The target is a histidine-containing phosphotransfer protein from a rosid plant, one of a family that relays phosphate groups in signalling: MMLLLKELLNDNYKEIEQLEDDDNPGFLEEVFDSFWSNSTQLLASIEEDMYKTPPDYISMDKNLHQLKGSSASVGANKIRITVDIIREHLKEENLEIAKGSLRKLKMEHTTLKFKLDDYFQLLKQLGAAGP
The binder is a nanobody, and this starting version serves as the first reference: QVQLQESGGGLVQAGGSLRLSCAASGRIFSRLAMGWFRQAPGKEREFVAAVSASGGTTYYADSVKGRFTISRDNAKNTVFLQMNSLKPEDTAVYYCAGAPFLYDGDGNWLYLYWGKGTQVTVSS

Here is the predicted structure of the unmutated complex.
Amino acid sequence: MMLLLKELLNDNYKEIEQLEDDDNPGFLEEVFDSFWSNSTQLLASIEEDMYKTPPDYISMDKNLHQLKGSSASVGANKIRITVDIIREHLKEENLEIAKGSLRKLKMEHTTLKFKLDDYFQLLKQLGAAGP
Amino acid sequence: QVQLQESGGGLVQAGGSLRLSCAASGRIFSRLAMGWFRQAPGKEREFVAAVSASGGTTYYADSVKGRFTISRDNAKNTVFLQMNSLKPEDTAVYYCAGAPFLYDGDGNWLYLYWGKGTQVTVSS
């Protein structure tokens, strides 16, 4: 399982994973539940601002900066990199290219969520079976 | 879960000092990075200071560098904010927050736990 997630997550993920123990069961899932709530709201706000007339570049960059920090915190490295790419395109006011990169970002976000949800579901099934 | 409780707020004259404390419940405290934020009326919450789980790395907002010092005592599950040379602009509710990792020095990380806040008022 960790090898399958290796390309999507960096060493920060491993440090969070090491915080989970018998006294804090489900801590890793709790961290990612917070990340999904935060990132889903930010993505929606970024997309809304991108399609305004005129686009709200200030709000987009503020929300992208927050998403960069949140994704870095949990080790979501591909998401963090794509956020930086979008921010660069917006600095140059290349809006149509930024929209394409936003579609890629949403796909990376969905992919990570799907894989982690599968992993957490597997852990619950193993825990329900008991030692 | 972790519960955070701030204390040490109050009224102080400009140029004075206060020391805020944040007591944490739960054994995970020593593994969490901790930070202080503040929110003045009608303004957005802003980052003040942060410290790594070990205490080895600290960050400060530019507006408080040289005046504020963050520290922690992992044996007592407590993080502190020493505030010196206080200014009226420092008037705010101060919040303690916990995160699994420090990402950068501007406080832009994922926070899991928040305290209820303590009022600091600096009179001229």

The site is mostly helical. Target residues Ile16, Leu19, Phe27, Val31 and Phe35 give it a greasy core. Asp21, Asp23 and Glu30 add negative charge around it, while Lys62, His65, Gln66 and the small residues Gly69, Ala72 and Ser73 make up the rest. The nanobody reaches it mainly through CDR1 (positions 27 to 31 here) and CDR3 (positions 100 to 113). Structures and outcomes alike are computed; no binding has been measured. A mutation set that scores above the reference is kept and becomes the new reference; otherwise the reference stays.

What happens when I28V in CDR1 and P100G in CDR3 are made together? In the reference, Ile28 packs against target Asn24 and Phe27, and Pro100 sits on Ile16. The pair scores below the reference and is dropped. The modelled pose is too uncertain to show new contacts. Both mutations trim nonpolar side chains over a greasy surface, which may be the cause, though their shares can't be separated.

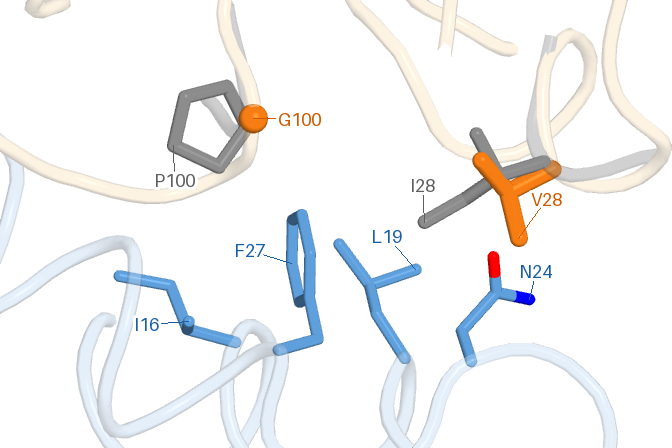
Binder mutations I28V and P100G near target Ile16, Leu19, Asn24 and Phe27, with old side chains gray, new ones orange and target residues blue. Throughout, dashed lines are the polar contacts of just the one model drawn; a bond that most other predictions lack is treated as absent in the text.

What if P100G is combined with R27T in CDR1 and D106H in CDR3? Arg27 forms a salt bridge with target Asp23, Pro100 covers Ile16, and Asp106 only grazes His65. Predicted affinity falls sharply, and the reference stays. Again the pose is too unsure to read. Glycine has no side chain to cover Ile16, a possible factor, but three mutations share this result.

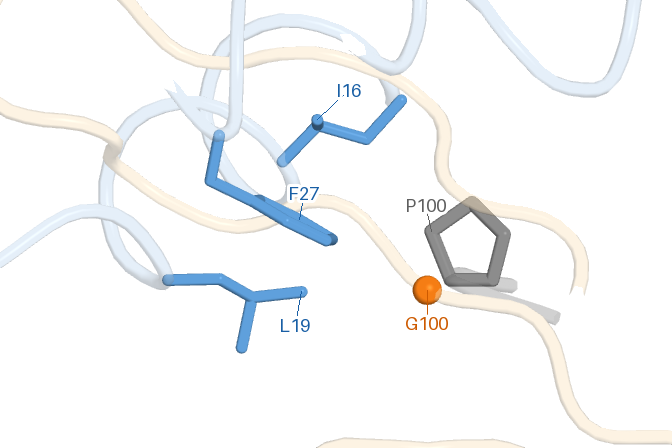
Binder mutation P100G near target Ile16, Leu19 and Phe27.

How does the design respond to R31M in CDR1 with P100K in CDR3? Arg31 packs on target Leu19, hydrogen-bonds to its backbone and pairs with Asp21; Pro100 rests on Ile16. This double mutant is strongly disfavored by the calculation and is not kept. No reliable contacts emerge. The swap probably misplaces charge: Met31 cannot pair with Asp21, while Lys100 brings a charge toward nonpolar Ile16.

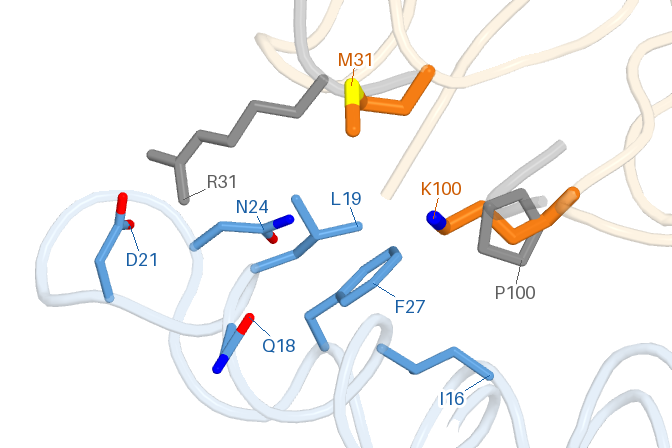
Binder mutations R31M and P100K near target Ile16, Gln18, Leu19, Asp21, Asn24 and Phe27.

And R31V with L112W? Arg31 has the contacts just described, and Leu112, in CDR3, packs between target Phe27 and Val31. The trial is predicted to be highly deleterious, so the reference is unchanged. The model gives no dependable new contacts. Valine, like methionine, has no charge to offer Asp21, and tryptophan is much bulkier than leucine; either could contribute.

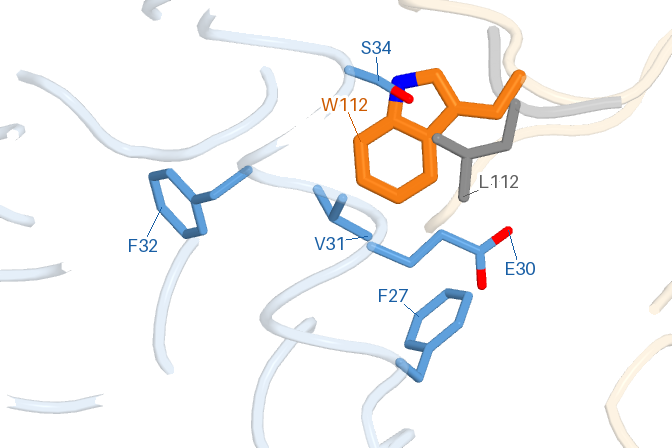
Binder mutation L112W near target Phe27, Glu30, Val31, Phe32 and Ser34.

What does F101S do on its own? Phe101, in CDR3, packs against target Asn12 and Glu15. The mutation outperforms the reference in silico and is carried forward. Ser101 gives up that packing, and its side chain hydrogen-bonds to the backbone of Ser73; elsewhere, binder Leu32 now packs on Phe27. A small polar side chain plausibly suits this spot better than a large aromatic one.

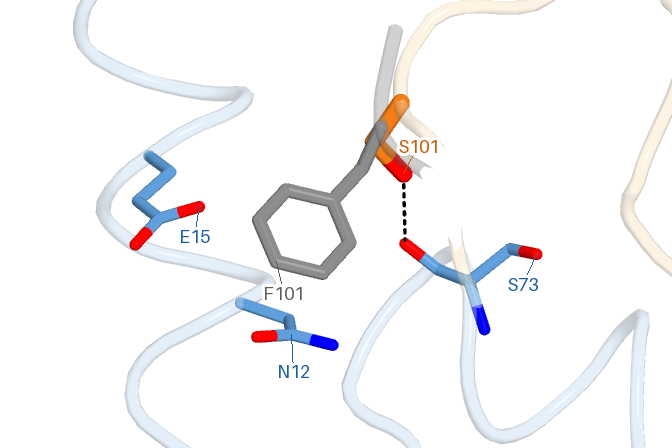
Binder mutation F101S near target Asn12, Glu15 and Ser73.

With Ser101 in place, what do R27N and R31K do in CDR1? Arg27 still pairs with target Asp23, and Arg31 packs on Leu19 and pairs with Asp21. Together they are predicted to be beneficial, and both join the reference. Asn27 packs against Asp23 without a salt bridge. Lys31 keeps the packing and the pairing and adds a hydrogen bond to the backbone of Leu19. Retaining positive charge beside Asp21 may help, but the credit can't be divided.

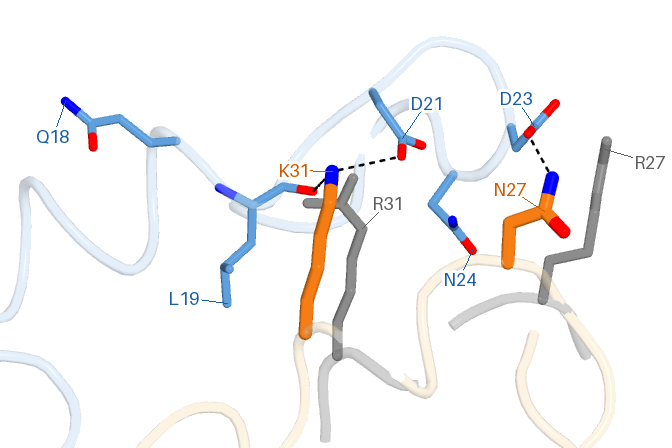
Binder mutations R27N and R31K near target Gln18, Leu19, Asp21, Asp23 and Asn24.

What follows from I28P, L110F and Y113I? Ile28 packs on target Asn24 and Phe27. In CDR3, Leu110 nestles among Ser34, Phe35, Asn38 and Ser70, with a backbone hydrogen bond to Ser73, and Tyr113 packs on and hydrogen-bonds to Glu30. The triple mutant scores far below the reference and is discarded. Its contacts can't be trusted. One likely cost is at 113, since an isoleucine side chain cannot hydrogen-bond to Glu30.

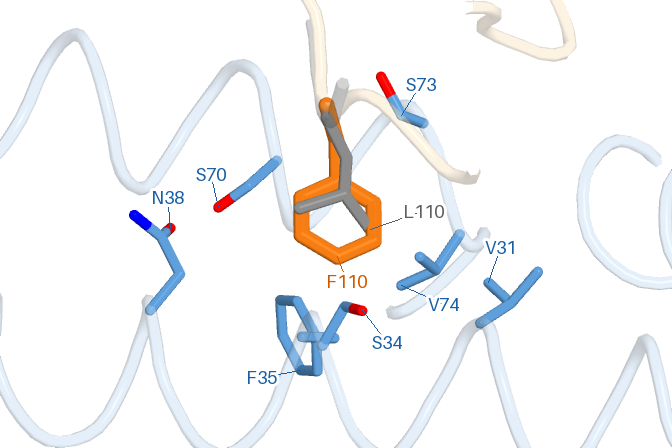
Binder mutation L110F near target Val31, Ser34, Phe35, Asn38, Ser70, Ser73 and Val74.

Does L102A matter, given that Leu102 in CDR3 has no steady contact with the target? By the calculation it does: this single mutation is strongly disfavored, and Leu102 stays. Ala102 makes only slight contact with Asn12 and Ser73. Meanwhile Ser101 loses its hydrogen bond to Ser73, Tyr103 its packing on Gly69, and Leu112 its packing on Phe27. The smaller side chain may unsettle its neighbors in the loop.

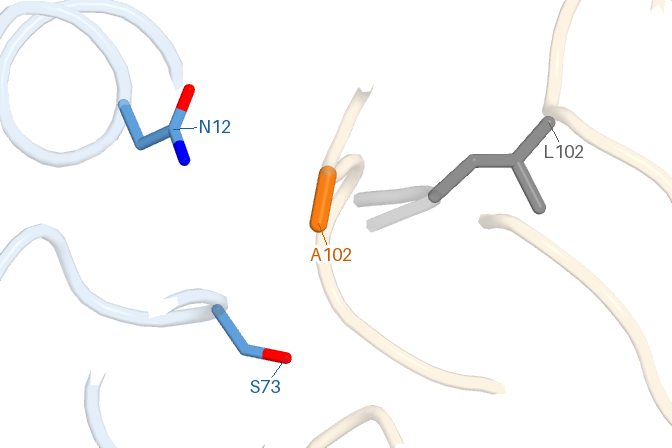
Binder mutation L102A near target Asn12 and Ser73.

What becomes of the design with S101G and L110A? Ser101 hydrogen-bonds to the backbone of target Ser73, and Leu110 fills its place among Ser34, Phe35, Asn38 and Ser70. Predicted affinity drops by a large margin, leaving the reference as it was. New contacts are unresolved. Both mutations remove side-chain atoms, so lost contact is a fair suspicion, with neither singled out.

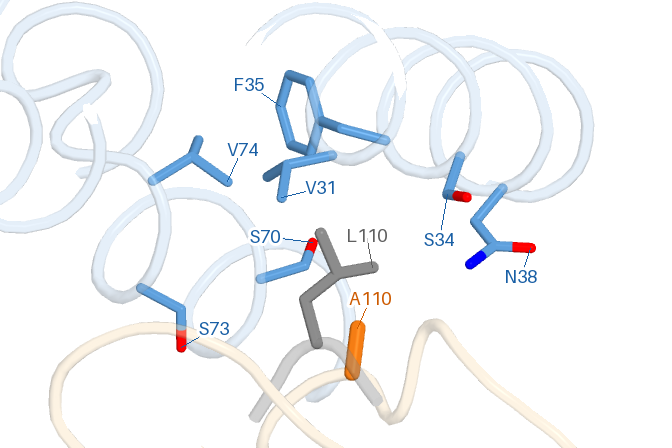
Binder mutation L110A near target Val31, Ser34, Phe35, Asn38, Ser70, Ser73 and Val74.

What does Y103D do alone? Tyr103, in CDR3, packs on target Gly69 and Ala72. The mutation badly underperforms in silico and is rejected. Asp103 has no steady contact. Asn27 gains a hydrogen bond to Asn24, and Leu102 packs on Asn12 and Ser73, but Ile28 leaves Asn24 and Lys31 loses both its bond to Leu19's backbone and its pairing with Asp21. A short, charged side chain is probably a poor stand-in for a broad aromatic one here.

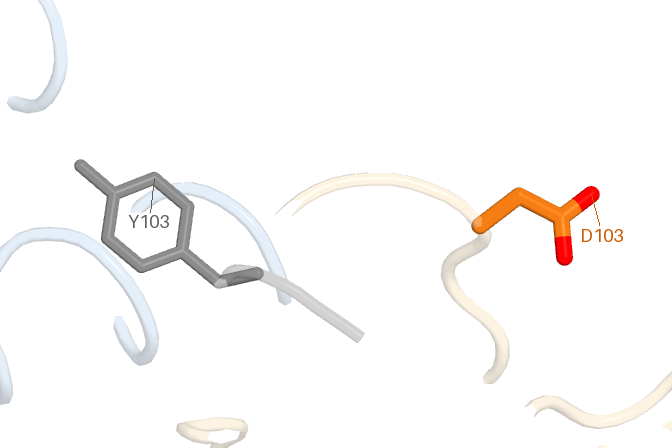
Binder mutation Y103D, with no target residue close enough to be drawn.

What if L102A returns, now alongside I28L and P100L? Ile28 packs on target Asn24 and Phe27, Pro100 on Ile16 and Val31, and Leu102 has no steady contact. This trial scores above the reference, and all three mutations are kept. Leu28 now reaches Leu19 as well; Leu100 keeps its packing and adds a backbone hydrogen bond to Ser73; Ala102 packs on Ala72. Gln1, at the binder's start, gains contacts with Asn24, Pro25 and Phe27. Lys31 keeps its packing but loses its bond to Leu19's backbone and its pairing with Asp21, and Ser101 loses its bond to Ser73. Larger nonpolar contact at 28 and 100 may outweigh these losses. Why Ala102 is tolerated here, the contacts don't settle.

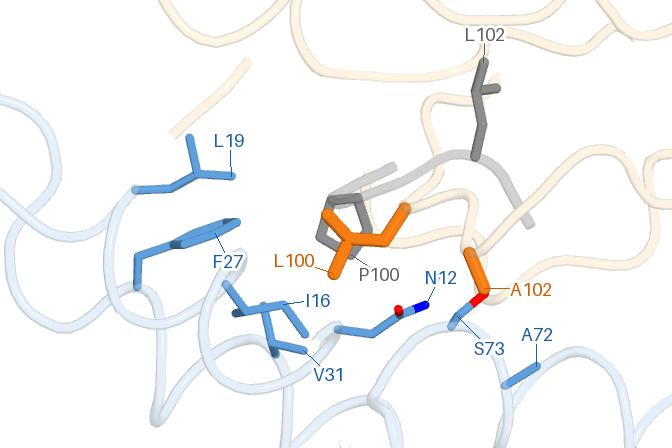
Binder mutations P100L and L102A near target Asn12, Ile16, Leu19, Phe27, Val31, Ala72 and Ser73.

How do L100Y, S101Y and L112V fare in CDR3? Leu100 has the contacts just gained, Ser101 lightly touches target Ser73, and Leu112 packs on Phe27 and Val31. The set is predicted to be deleterious and goes no further. Tyr100 spreads over Glu15, Ile16, Leu19 and Phe27, Tyr101 packs on Asn12 and Glu15, and Val112 shifts to Val31 and Ser34. Ala102 loses Ala72. More packing evidently doesn't guarantee a better score; the lost backbone bond from position 100 to Ser73 may count.

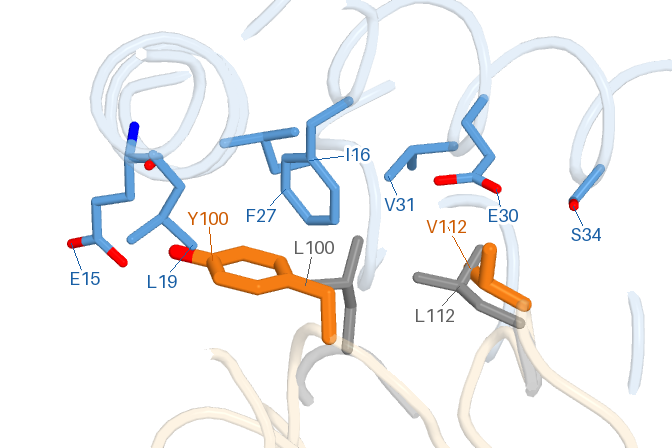
Binder mutations L100Y and L112V near target Glu15, Ile16, Leu19, Phe27, Glu30, Val31 and Ser34.

What about S101D, A102M and Y103M, three neighbors in CDR3? Ser101 lightly touches target Ser73, Ala102 packs on Ala72, and Tyr103 has no steady contact in this reference. The calculation strongly disfavors the trio, and the reference holds. Asp101 finds no steady contact, Met102 packs on Asn12, Glu15 and Ile16, and Met103 takes over Ala72. Leu100 loses its backbone bond to Ser73. Met102 is far larger than alanine and may crowd the loop.

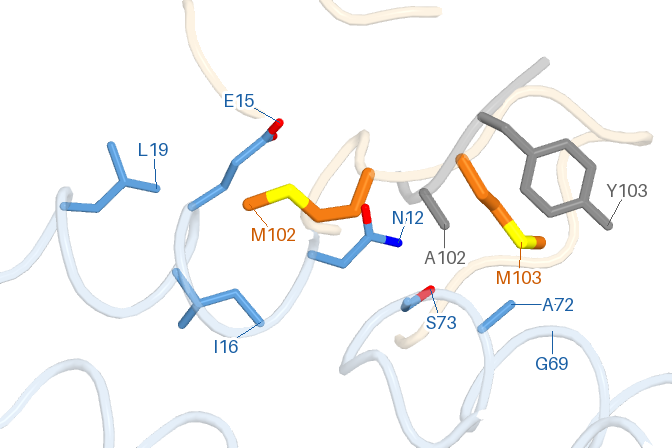
Binder mutations A102M and Y103M near target Asn12, Glu15, Ile16, Leu19, Gly69, Ala72 and Ser73.

What do L28G and Y103I do together? Leu28 packs on target Leu19, Asn24 and Phe27, whereas Tyr103 has no steady contact. Predicted affinity falls by a wide margin, so neither is adopted. Gly28 and Ile103 both lack steady contacts, and Gln1 loses its hold on Asn24, Pro25 and Phe27. Removing the nonpolar side chain at 28 is a likely contributor.

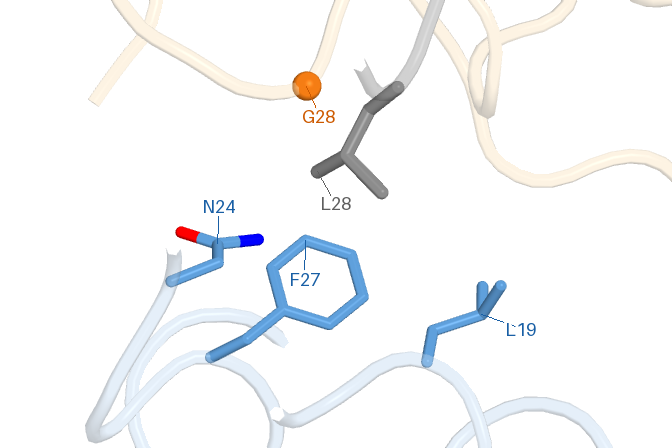
Binder mutation L28G near target Leu19, Asn24 and Phe27.

And L28I with N108Y? Leu28 has the same three partners; Asn108, in CDR3, packs on target His65 and hydrogen-bonds to its backbone. The pair scores below the reference and is set aside. Ile28 keeps only Phe27. Tyr108 packs on His65 and Gln66, and Trp109 gains a backbone hydrogen bond to Gln66, but Gln1 loses Asn24, Phe27 and its bond to Glu30. Reduced nonpolar contact at 28 may be part of the story.

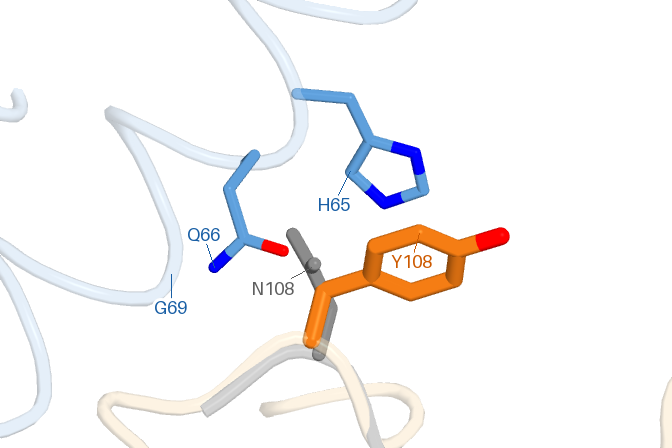
Binder mutation N108Y near target His65, Gln66 and Gly69.

What is the effect of N27R, L110M and L112W? Asn27 hydrogen-bonds to target Asp23 and Asn24; Leu110 packs on Phe35, Asn38 and Ser70, with its backbone bond to Ser73; Leu112 packs on Phe27 and Val31. The trial underperforms heavily in silico, and the reference remains. No contacts can be assigned with confidence. Tryptophan's bulk at 112 is again a possible problem, but not an isolated one.

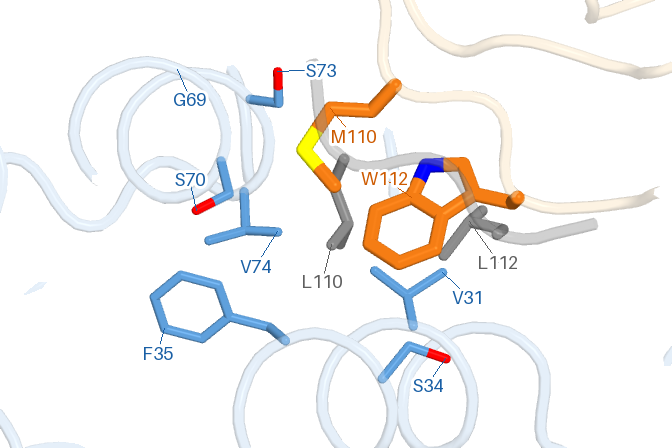
Binder mutations L110M and L112W near target Val31, Ser34, Phe35, Gly69, Ser70, Ser73 and Val74.

What do A102H, Y103H and D106I change in CDR3? Ala102 packs on target Ala72, Tyr103 has no steady contact, and Asp106 hydrogen-bonds to His65. The combination is predicted to be strongly deleterious and is not kept. His102 still packs on Ala72, His103 remains without steady contact, Ile106 only skims His65, and Gln1 loses Phe27. Isoleucine's side chain cannot replace the hydrogen bond to His65, a probable part of the cost.

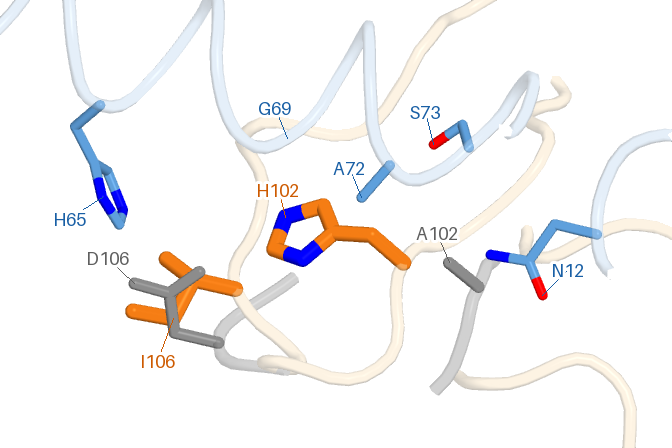
Binder mutations A102H and D106I near target Asn12, His65, Gly69, Ala72 and Ser73.

The best design overall is therefore the one carrying R27N, I28L, R31K, P100L, F101S and L102A, which scores far above the starting nanobody: QVQLQESGGGLVQAGGSLRLSCAASGNLFSKLAMGWFRQAPGKEREFVAAVSASGGTTYYADSVKGRFTISRDNAKNTVFLQMNSLKPEDTAVYYCAGALSAYDGDGNWLYLYWGKGTQVTVSS

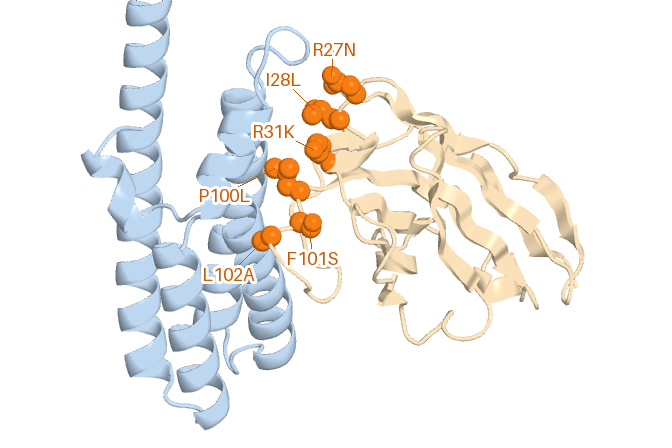
The whole final complex, with the target pale blue, the binder pale orange and the side chains that differ from the start shown as orange spheres.

What, then, does this target want from a binder? The predictions favor nonpolar side chains of leucine's size over the greasy core: Leu28 on Leu19 and Phe27, Leu100 on Ile16 and Val31, Leu110 on Phe35, and Leu112 on Phe27 and Val31. Glycine at 28 or 100, lysine at 100, alanine, methionine or phenylalanine at 110, and valine or tryptophan at 112 all appear in losing sets, though always with other mutations.

Around that core, polar partners matter. Lysine at 31 suits the acidic edge better than the uncharged methionine or valine seem to, and asparagine at 27 can hydrogen-bond to Asp23 and Asn24. Asp106 and Asn108 serve His65, and Tyr113 serves Glu30; the replacements tried there lose, again in company.

The middle of CDR3 calls for restraint. Serine at 101 beats phenylalanine in a clean comparison, while glycine, tyrosine and aspartate there sit in losing sets. Tyrosine at 103 is worth keeping even without steady contact: aspartate alone is costly, and the sets with methionine, isoleucine or histidine also lose. Alanine at 102 depends on its surroundings, harmful alone but accepted beside Leu28 and Leu100. So the predictions favor avoiding stray charge over the core, bulk in tight spots, and any assumption that a mutation's effect carries over from one background to another.